The surface covered by this nanobody was a patchwork of helices and loops, with exposed aromatic and aliphatic side chains lying among charged ones. It belonged to a PD-(D/E)XK endonuclease-like domain-containing protein from an Acidobacteriota bacterium. All structures and binding outcomes described here were computed by a prediction model, not measured.

Target sequence: MTAVNGVGGKEAAMAEKRDEVFIWITWLSKVMAGEHACEWASWFKAHHENYAKVPSDFDIAKWKIEHTRRLRELRLQRQKLGERVFVEGENQIRCASPQGMIVAGKPDLISVRNGAPKIYDVKTGQPRSSNEVQVMLYMHLLPQAIPAYRGMRPTGCVVYNDSRVEIPAEAVDESFAENFEYFLDVIGSEAAAIKVPSRNECKFCDIAKSECPERIEG

Starting nanobody: QVQLVESGGGSVQAGGSLRLSCAASGYTLSNALNAWFRQAPGKGDERVAVIREPFGLTNYADSVKGRFTISQDNAKNTVYLQMNSLKPEDTALYYCASFRRRFSPGSGGNWGQGTQVTVSS

The predicted pose of the binder on its target:
Amino acid sequence: MTAVNGVGGKEAAMAEKRDEVFIWITWLSKVMAGEHACEWASWFKAHHENYAKVPSDFDIAKWKIEHTRRLRELRLQRQKLGERVFVEGENQIRCASPQGMIVAGKPDLISVRNGAPKIYDVKTGQPRSSNEVQVMLYMHLLPQAIPAYRGMRPTGCVVYNDSRVEIPAEAVDESFAENFEYFLDVIGSEAAAIKVPSRNECKFCDIAKSECPERIEG
Amino acid sequence: QVQLVESGGGSVQAGGSLRLSCAASGYTLSNALNAWFRQAPGKGDERVAVIREPFGLTNYADSVKGRFTISQDNAKNTVYLQMNSLKPEDTALYYCASFRRRFSPGSGGNWGQGTQVTVSS
């Protein structure tokens, strides 16, 4: 039994450092698109878990209902066209970088026609460039992560309510790969990334003020 | 001494344009994340636009996207904000700020004093 009367229990405990740096593709896509100027937030979460969080009043249940409904419609549409369709959990991406960092994501839907994979991501909100970067990251990492796609060059599609953005395989070029490696290093490096507090970013950041004293509330 | 000095503010009618400048001295903008913020009367600071020169990365607040353009001239050590199709709600004190990668463990950016932009109907 350890002595706990000096620095007390869970309320005084700091965020736990991860054994391996872990990065969700959705964090990386927003940093790469410039949507998140505060790179520190993604860096912090990549290196720590069980950090103190700001309670969210985002209606995740409502979002999930709409997203699920639209994903089901897309799945049925592609199946009716005779394509093989894989959804969510079937599409787990988990890659180790050369530096030993884990990069993970879960594409909404992958459709295969004549051996050609196409990655679809369903969005219920307004179009953002980070949505396209997210799909491009899936396209880049899928052949590395899942043996069935090895050596292939997937295409992609961002699916909005009233439109779609088609992403050709050529969009994932050498320049994109260089940008990916650069931002992977930014988020995965031992040195802390740039912290850029702002009202409009911090109000959607879940890292509590006890973890981030510079957090701007209001 | 690090100093960021904004200029180019003023009064303009709705639909008009202005170009803000932020000149840095004692500090190199080319290795930093540079941003424009604004504070409207009775409101907190809004991050308007950012630029980070590796890869020419830019991003904008939803309220200004498509109307404002951030750019940077490294030879002049100056960051700009081109503001087109101005609206009365763009009326604010505009600040530039610069944040160094890996050297600002707190919120320690470098900030200018601001330049006023007033947009009339």
């Amino acid at each position: 039994m350890t002595a706990v009367n000096g620095v007390g229990g869970k309320e005084a405990a700091m965020a736990e450092k991860r054994d391996e740096v872990f990065i969700w593709i959705t964090w990386l896509s927003k940093v790469m698109a410039g949507e998140h100027a505060c790179e520190w937030a993604s860096w912090f979460k990549a290196h720590h878990e069980n950090y103190a969080k700001v309670p969210s009043d985002f209606d995740i249940a409502k979002w999930k209902i709409e997203h699920t409904r639209r994903l089901r419609e897309l799945r049925l549409q592609r199946q009716k066209l005779g394509e093989r369709v894989f959804v969510e959990g079937e599409n787990q991406i988990r890659c180790a970088s050369p530096q030993g960092m884990i990069v993970a994501g879960k594409p909404d839907l992958i459709s295969v026609r004549n051996g050609a994979p196409k990655i679809y991501d369903v969005k219920t909100g307004q179009p953002r460039s980070s949505n396209e970067v997210q799909v491009m990251l899936y396209m880049h990492l899928l052949p590395q992560a899942i043996p069935a796609y090895r050596g292939m060059r997937p295409t992609g599609c961002v699916v909005y309510n009233d439109s779609r953005v088609e992403i050709p395989a050529e969009a994932v070029d050498e320049s994109f790969a260089e940008n990916f490696e650069y931002f992977l290093d930014v988020i995965g490096s031992e040195a802390a990334a740039i912290k850029v507090p702002s009202r409009n970013e911090c109000k959607f950041c879940d890292i509590a003020k006890s973890e981030c004293p510079e957090r701007i509330e209001g | 001494q690090v100093q960021l000095v904004e200029s180019g503010g003023g009064s303009v009618q709705a639909g008009g344009s202005l170009r803000l400048s932020c000149a840095a001295s004692g500090y190199t903008l080319s290795n930093a994340l540079n941003a424009w913020f604004r504070q409207a009367p009775g409101k907190g600071d809004e991050r308007v636009a950012v630029i980070r020169e590796p890869f020419g990365l830019t991003n904008y607040a939803d309220s200004v996207k498509g109307r404002f353009t951030i750019s940077q001239d490294n030879a002049k050590n100056t960051v700009y904000l081109q503001m087109n199709s101005l609206k009365p709600e763009d009326t604010a004190l505009y600040y530039c700020a610069s944040f160094r990668r890996r050297f600002s463990p707190g919120s320690g950016g470098n900030w200018g004093q601001g330049t006023q932009v007033t947009v009339s109907s």

Residues are numbered sequentially along each chain, not by an antibody scheme. At the start, CDR2 met the target around Ala33, Glu39 and Phe183, CDR3 lay along the stretch from Asp185 to Val196, and the framework reached Arg128 and Arg199 to Glu201. Each trial made one mutation in the template, the best design so far, and was compared with it.

The first trial, F55V, replaced a CDR2 phenylalanine that rested on the target's Asn179, Tyr182 and Phe183. The variant ranked far worse and was dropped. It could not be placed on the target with confidence, perhaps because valine was too small to cover the helical surface under the ring.

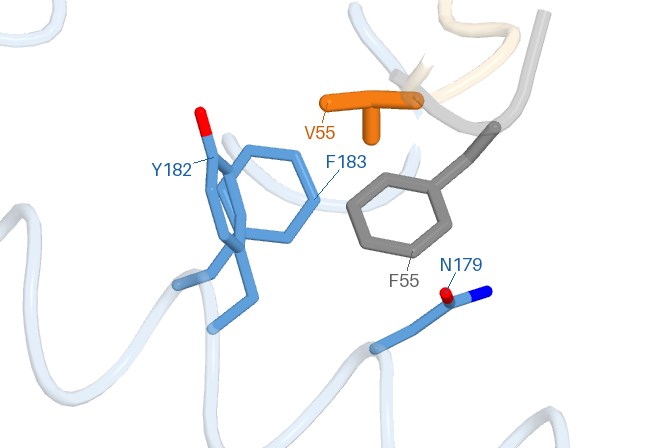
F55V laid onto the template's pose beside target Asn179, Tyr182 and Phe183, with the old side chain gray, the new one orange and target residues blue. Here and below, any dashes link polar atoms that lie close in one sampled model; a bond that most other predictions lack is treated as absent in the text.

R100F changed a CDR3 arginine that only grazed the target's Ile194. The mutation was predicted to be harmless, but was not adopted. Phenylalanine grazed the same residue, and elsewhere the binder's Val50 met the target's Gly34. A ring at so peripheral a position probably had little surface to bury.

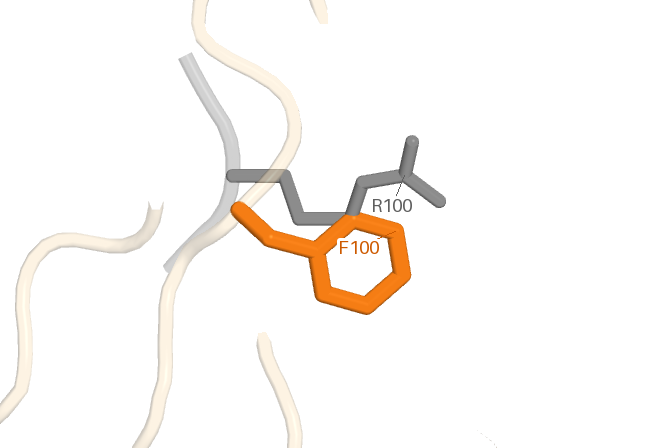
R100F, with the template laid onto the new pose and no target residue close enough to draw.

Its neighbour Arg101, which leaned on the target's Val186, was changed by R101I. This gave a far poorer predicted binder, and arginine stayed. No reliable binding mode emerged, suggesting that a short hydrocarbon could not replace arginine's reach and hydrogen-bonding capacity.

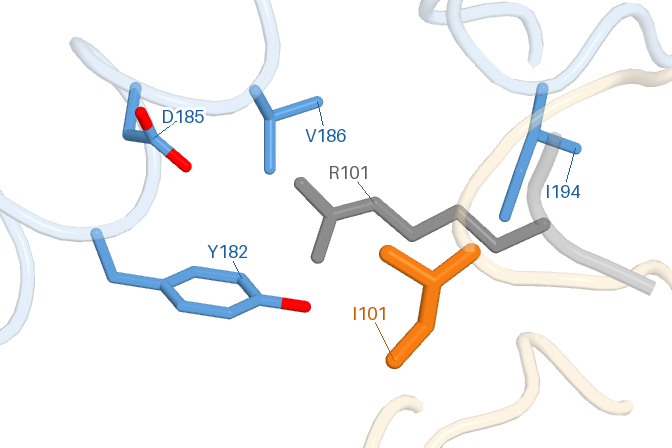
R101I beside target Tyr182, Asp185, Val186 and Ile194.

In CDR1, N31D put a negative charge in place of an asparagine that had no consistent contact with the target. The variant ranked better and became the template. Aspartate made no consistent contact either, so the contacts did not explain the gain.

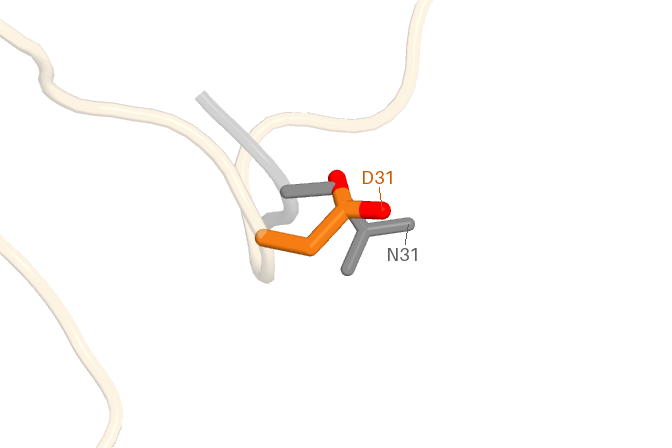
N31D, with no target residue close enough to draw.

F55L returned to the CDR2 ring, which in this template lay against the target's Asn179 and Tyr182. The modelled interface deteriorated, and the mutation was discarded. Leucine touched Tyr182 and Phe183, while the binder's Arg52 lost its own contact with Phe183. Hydrophobicity alone apparently did not substitute for the shape of a phenyl group.

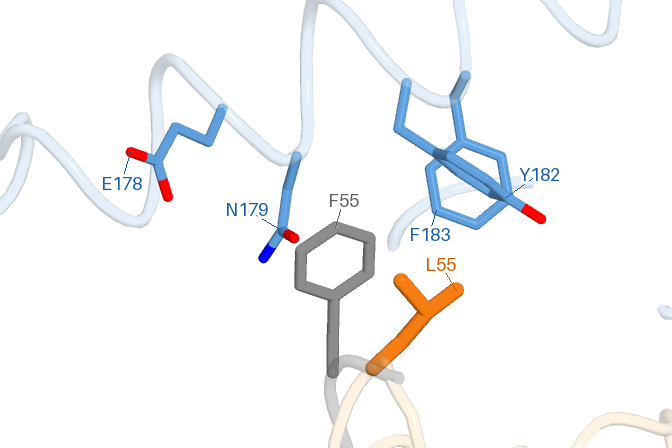
F55L beside target Glu178, Asn179, Tyr182 and Phe183.

F55Y added a hydroxyl to the same ring over Asn179 and Tyr182. It underperformed severely in silico, leaving the template unchanged. The variant had no dependable pose to inspect, but the site may have lacked either room or a hydrogen-bond partner for the hydroxyl.

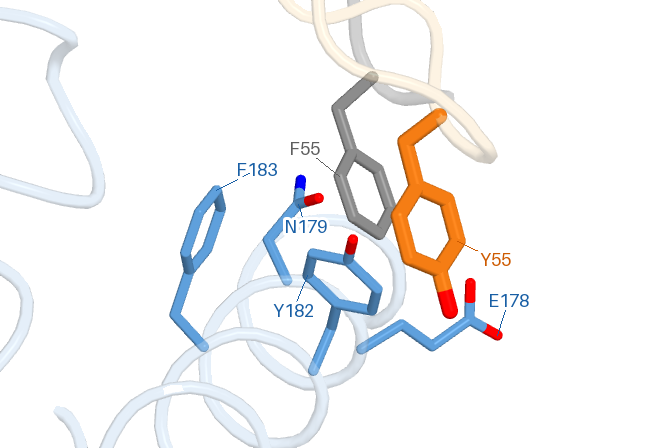
F55Y beside target Glu178, Asn179, Tyr182 and Phe183.

R52I removed a CDR2 arginine that formed a salt bridge with the target's Glu39, hydrogen-bonded to Tyr182 and lay against both Tyr182 and Phe183. Predicted to be very harmful, the mutation was set aside. The complex could no longer be modelled confidently, plausibly because isoleucine could supply neither polar interaction.

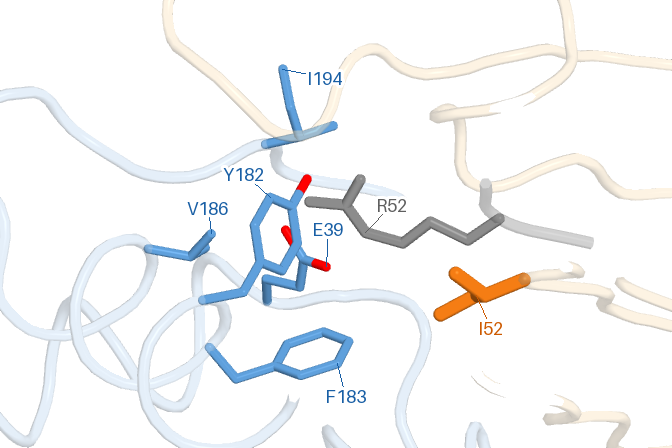
R52I among target Glu39, Tyr182, Phe183, Val186 and Ile194.

In CDR3, F99L exchanged a ring that sat on the target's Ile194 and Val196 for a smaller aliphatic group. The variant ranked far below the template, and phenylalanine was retained. No trustworthy placement was found. This hydrophobic stretch of target loop may have needed a broader, flatter partner than leucine.

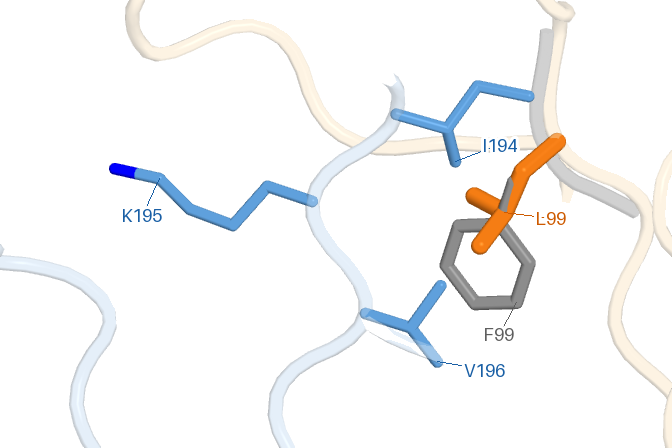
F99L beside target Ile194, Lys195 and Val196.

R102D reversed a charge in CDR3. In the starting design this arginine had formed a salt bridge with the target's Asp185 and a hydrogen bond to Ser189, but in the current template it merely brushed Ala192. The variant outperformed the template in silico, and N31D/R102D was carried forward. Aspartate also just brushed Ala192. Elsewhere, the binder's Leu33 gained contact with the target's Ile194 as Phe99 lost it, and framework residues Phe37 and Arg47 engaged the target's Ser198, the latter by a hydrogen bond. The benefit may therefore have come indirectly, from a small resettling of the interface.

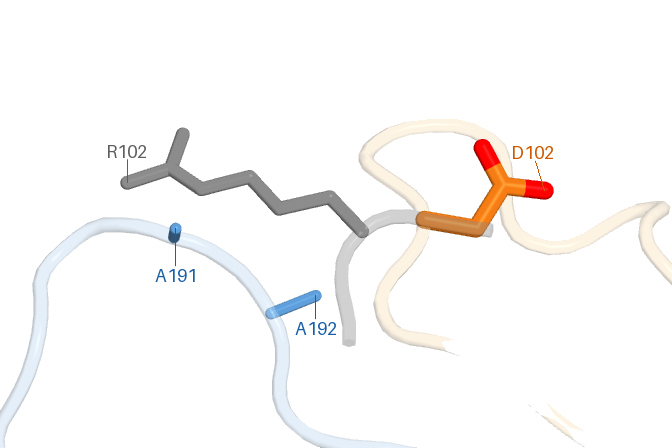
R102D beside target Ala191 and Ala192.

F55T placed a small polar residue where the CDR2 ring now covered the target's Glu178, Asn179 and Tyr182. It was a poorer predicted binder and was not kept. Threonine touched Tyr182 and Phe183, and the binder's Arg52 gained packing against Glu39. Like leucine, threonine left Asn179 uncovered, which again suggested that the outline of the phenyl ring mattered.

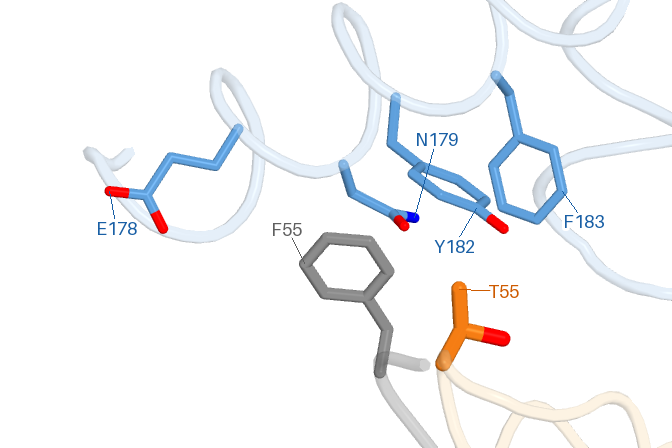
F55T beside target Glu178, Asn179, Tyr182 and Phe183.

R52F substituted a ring for the CDR2 arginine that paired with the target's Glu39, hydrogen-bonded to Tyr182 and rested against Tyr182, Phe183 and Ile194. The modelled interface deteriorated sharply, so the template stood. Phenylalanine kept only Phe183, the nanobody shifted, and its Leu33 came away from the target's Ala37, Ile194 and Val196. Taken with R52I, this implied that nonpolar bulk could not replace arginine's charge and hydrogen bonding, even among aromatic neighbours.

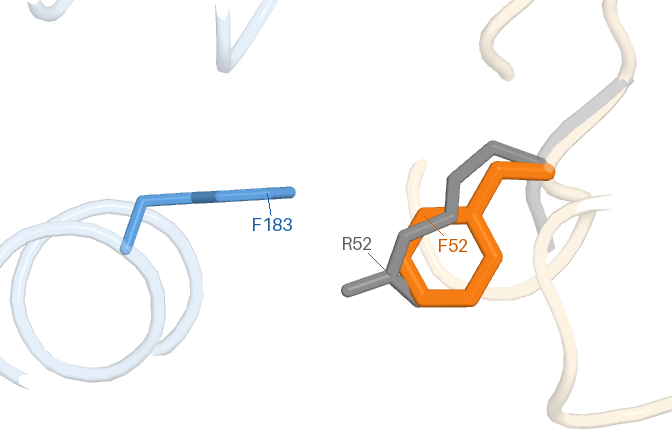
R52F beside target Phe183, with the template laid onto the new pose.

L33I moved the branch point of the CDR1 side chain that lay on the target's Ala37, Ile194 and Val196. The ranking hardly moved, and leucine remained. Isoleucine preserved those contacts and added Glu39, while the binder's Phe55 regained Phe183. However, Arg52 parted from the target's Ile194, Asn59 lost its hydrogen bond to the target's Ala33 backbone, and Asp62 lost its salt bridge to the target's Arg128. Gains and losses may have cancelled.

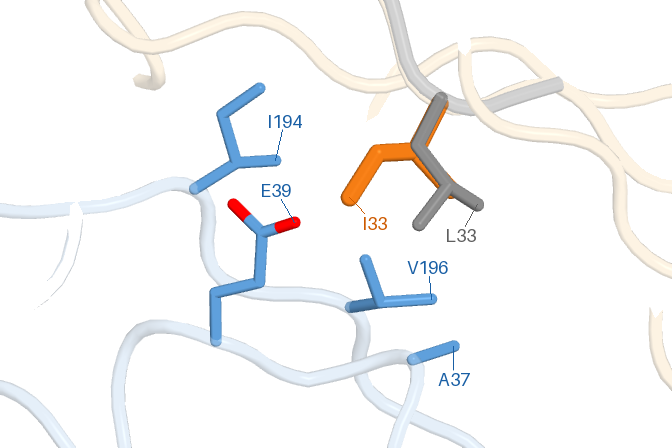
L33I among target Ala37, Glu39, Ile194 and Val196.

S107E introduced an acid at a CDR3 serine that made only glancing contact with the target's Glu214. The variant performed much like the template in silico and did not replace it. The new glutamate had no persistent partner and could presumably avoid the like charge by facing solvent.

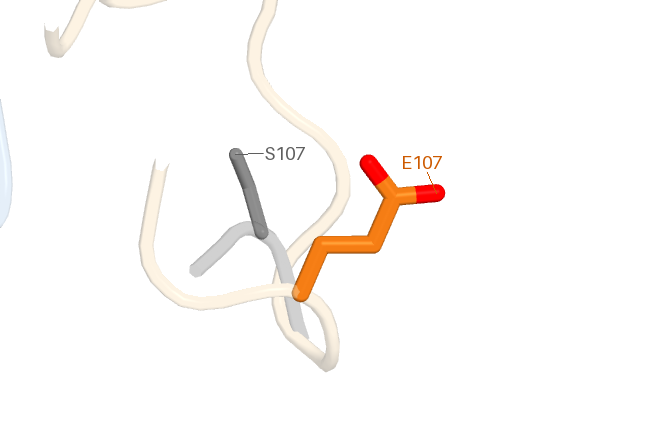
S107E, with no target residue close enough to draw.

G106H added a side chain to the adjacent glycine, whose backbone hydrogen-bonded to the target's Glu214. The change was predicted to be neutral and was not taken up. Histidine held no lasting contact, so that hydrogen bond seemed to contribute little.

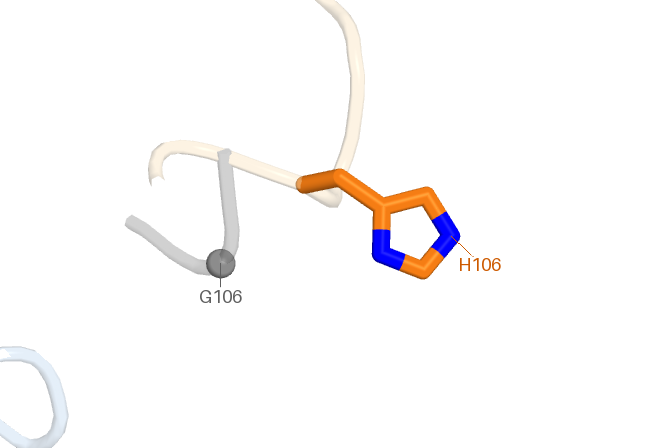
G106H, with the template laid onto the new pose and no target residue close enough to draw.

F103K put a flexible cation in place of a CDR3 ring resting on the target's Ala191. It ranked about level with the template, which was retained. Lysine did not settle against the target, suggesting that the ring's contact with a small alanine had been dispensable.

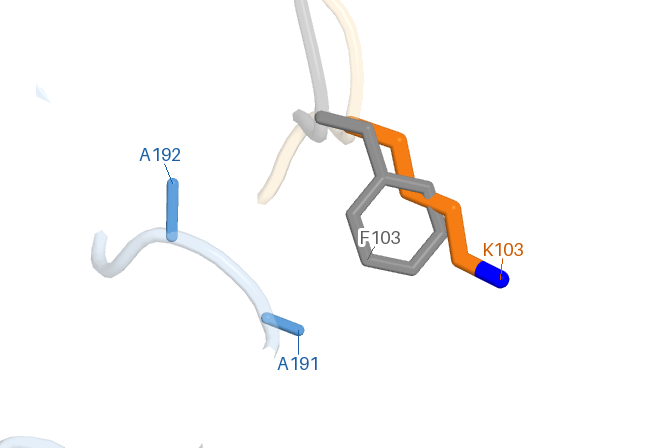
F103K beside target Ala191 and Ala192.

The best design overall was N31D/R102D, which ranked far better than the starting nanobody and had a confidently predicted interface.

Final sequence: QVQLVESGGGSVQAGGSLRLSCAASGYTLSDALNAWFRQAPGKGDERVAVIREPFGLTNYADSVKGRFTISQDNAKNTVYLQMNSLKPEDTALYYCASFRRDFSPGSGGNWGQGTQVTVSS

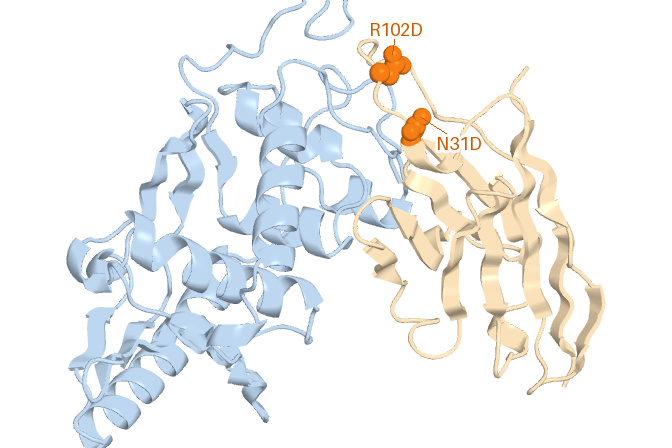
The whole final complex, with the target pale blue, the binder pale orange and the N31D/R102D side chains as orange spheres.

The predictions favored a binder built around four side chains. In CDR2, these were Arg52, linking the target's Glu39 to Tyr182 and Phe183, and Phe55, covering the helix at Glu178, Asn179 and Tyr182. In CDR3, they were Phe99, on the target's Val196 and Pro197, and Arg101, hydrogen-bonded to the backbone of Val186, Ala191 and Ala192. Binder position 33 accepted either leucine or isoleucine against the hydrophobic loop residues. The binder's Phe37, Arg47, Leu57, Asn59 and Asp62 extended the interface but were never mutated.

The changes to avoid were nonpolar replacements for Arg52 or Arg101, leucine at 99, and departures from phenylalanine at 55, even to tyrosine. Positions 100, 103, 106 and 107 tolerated the mutations tried without benefit. Both mutations predicted to be helpful placed aspartate where there was little or no direct contact, at 31 and 102, although the neutral result of S107E indicated that negative charge was not favored everywhere.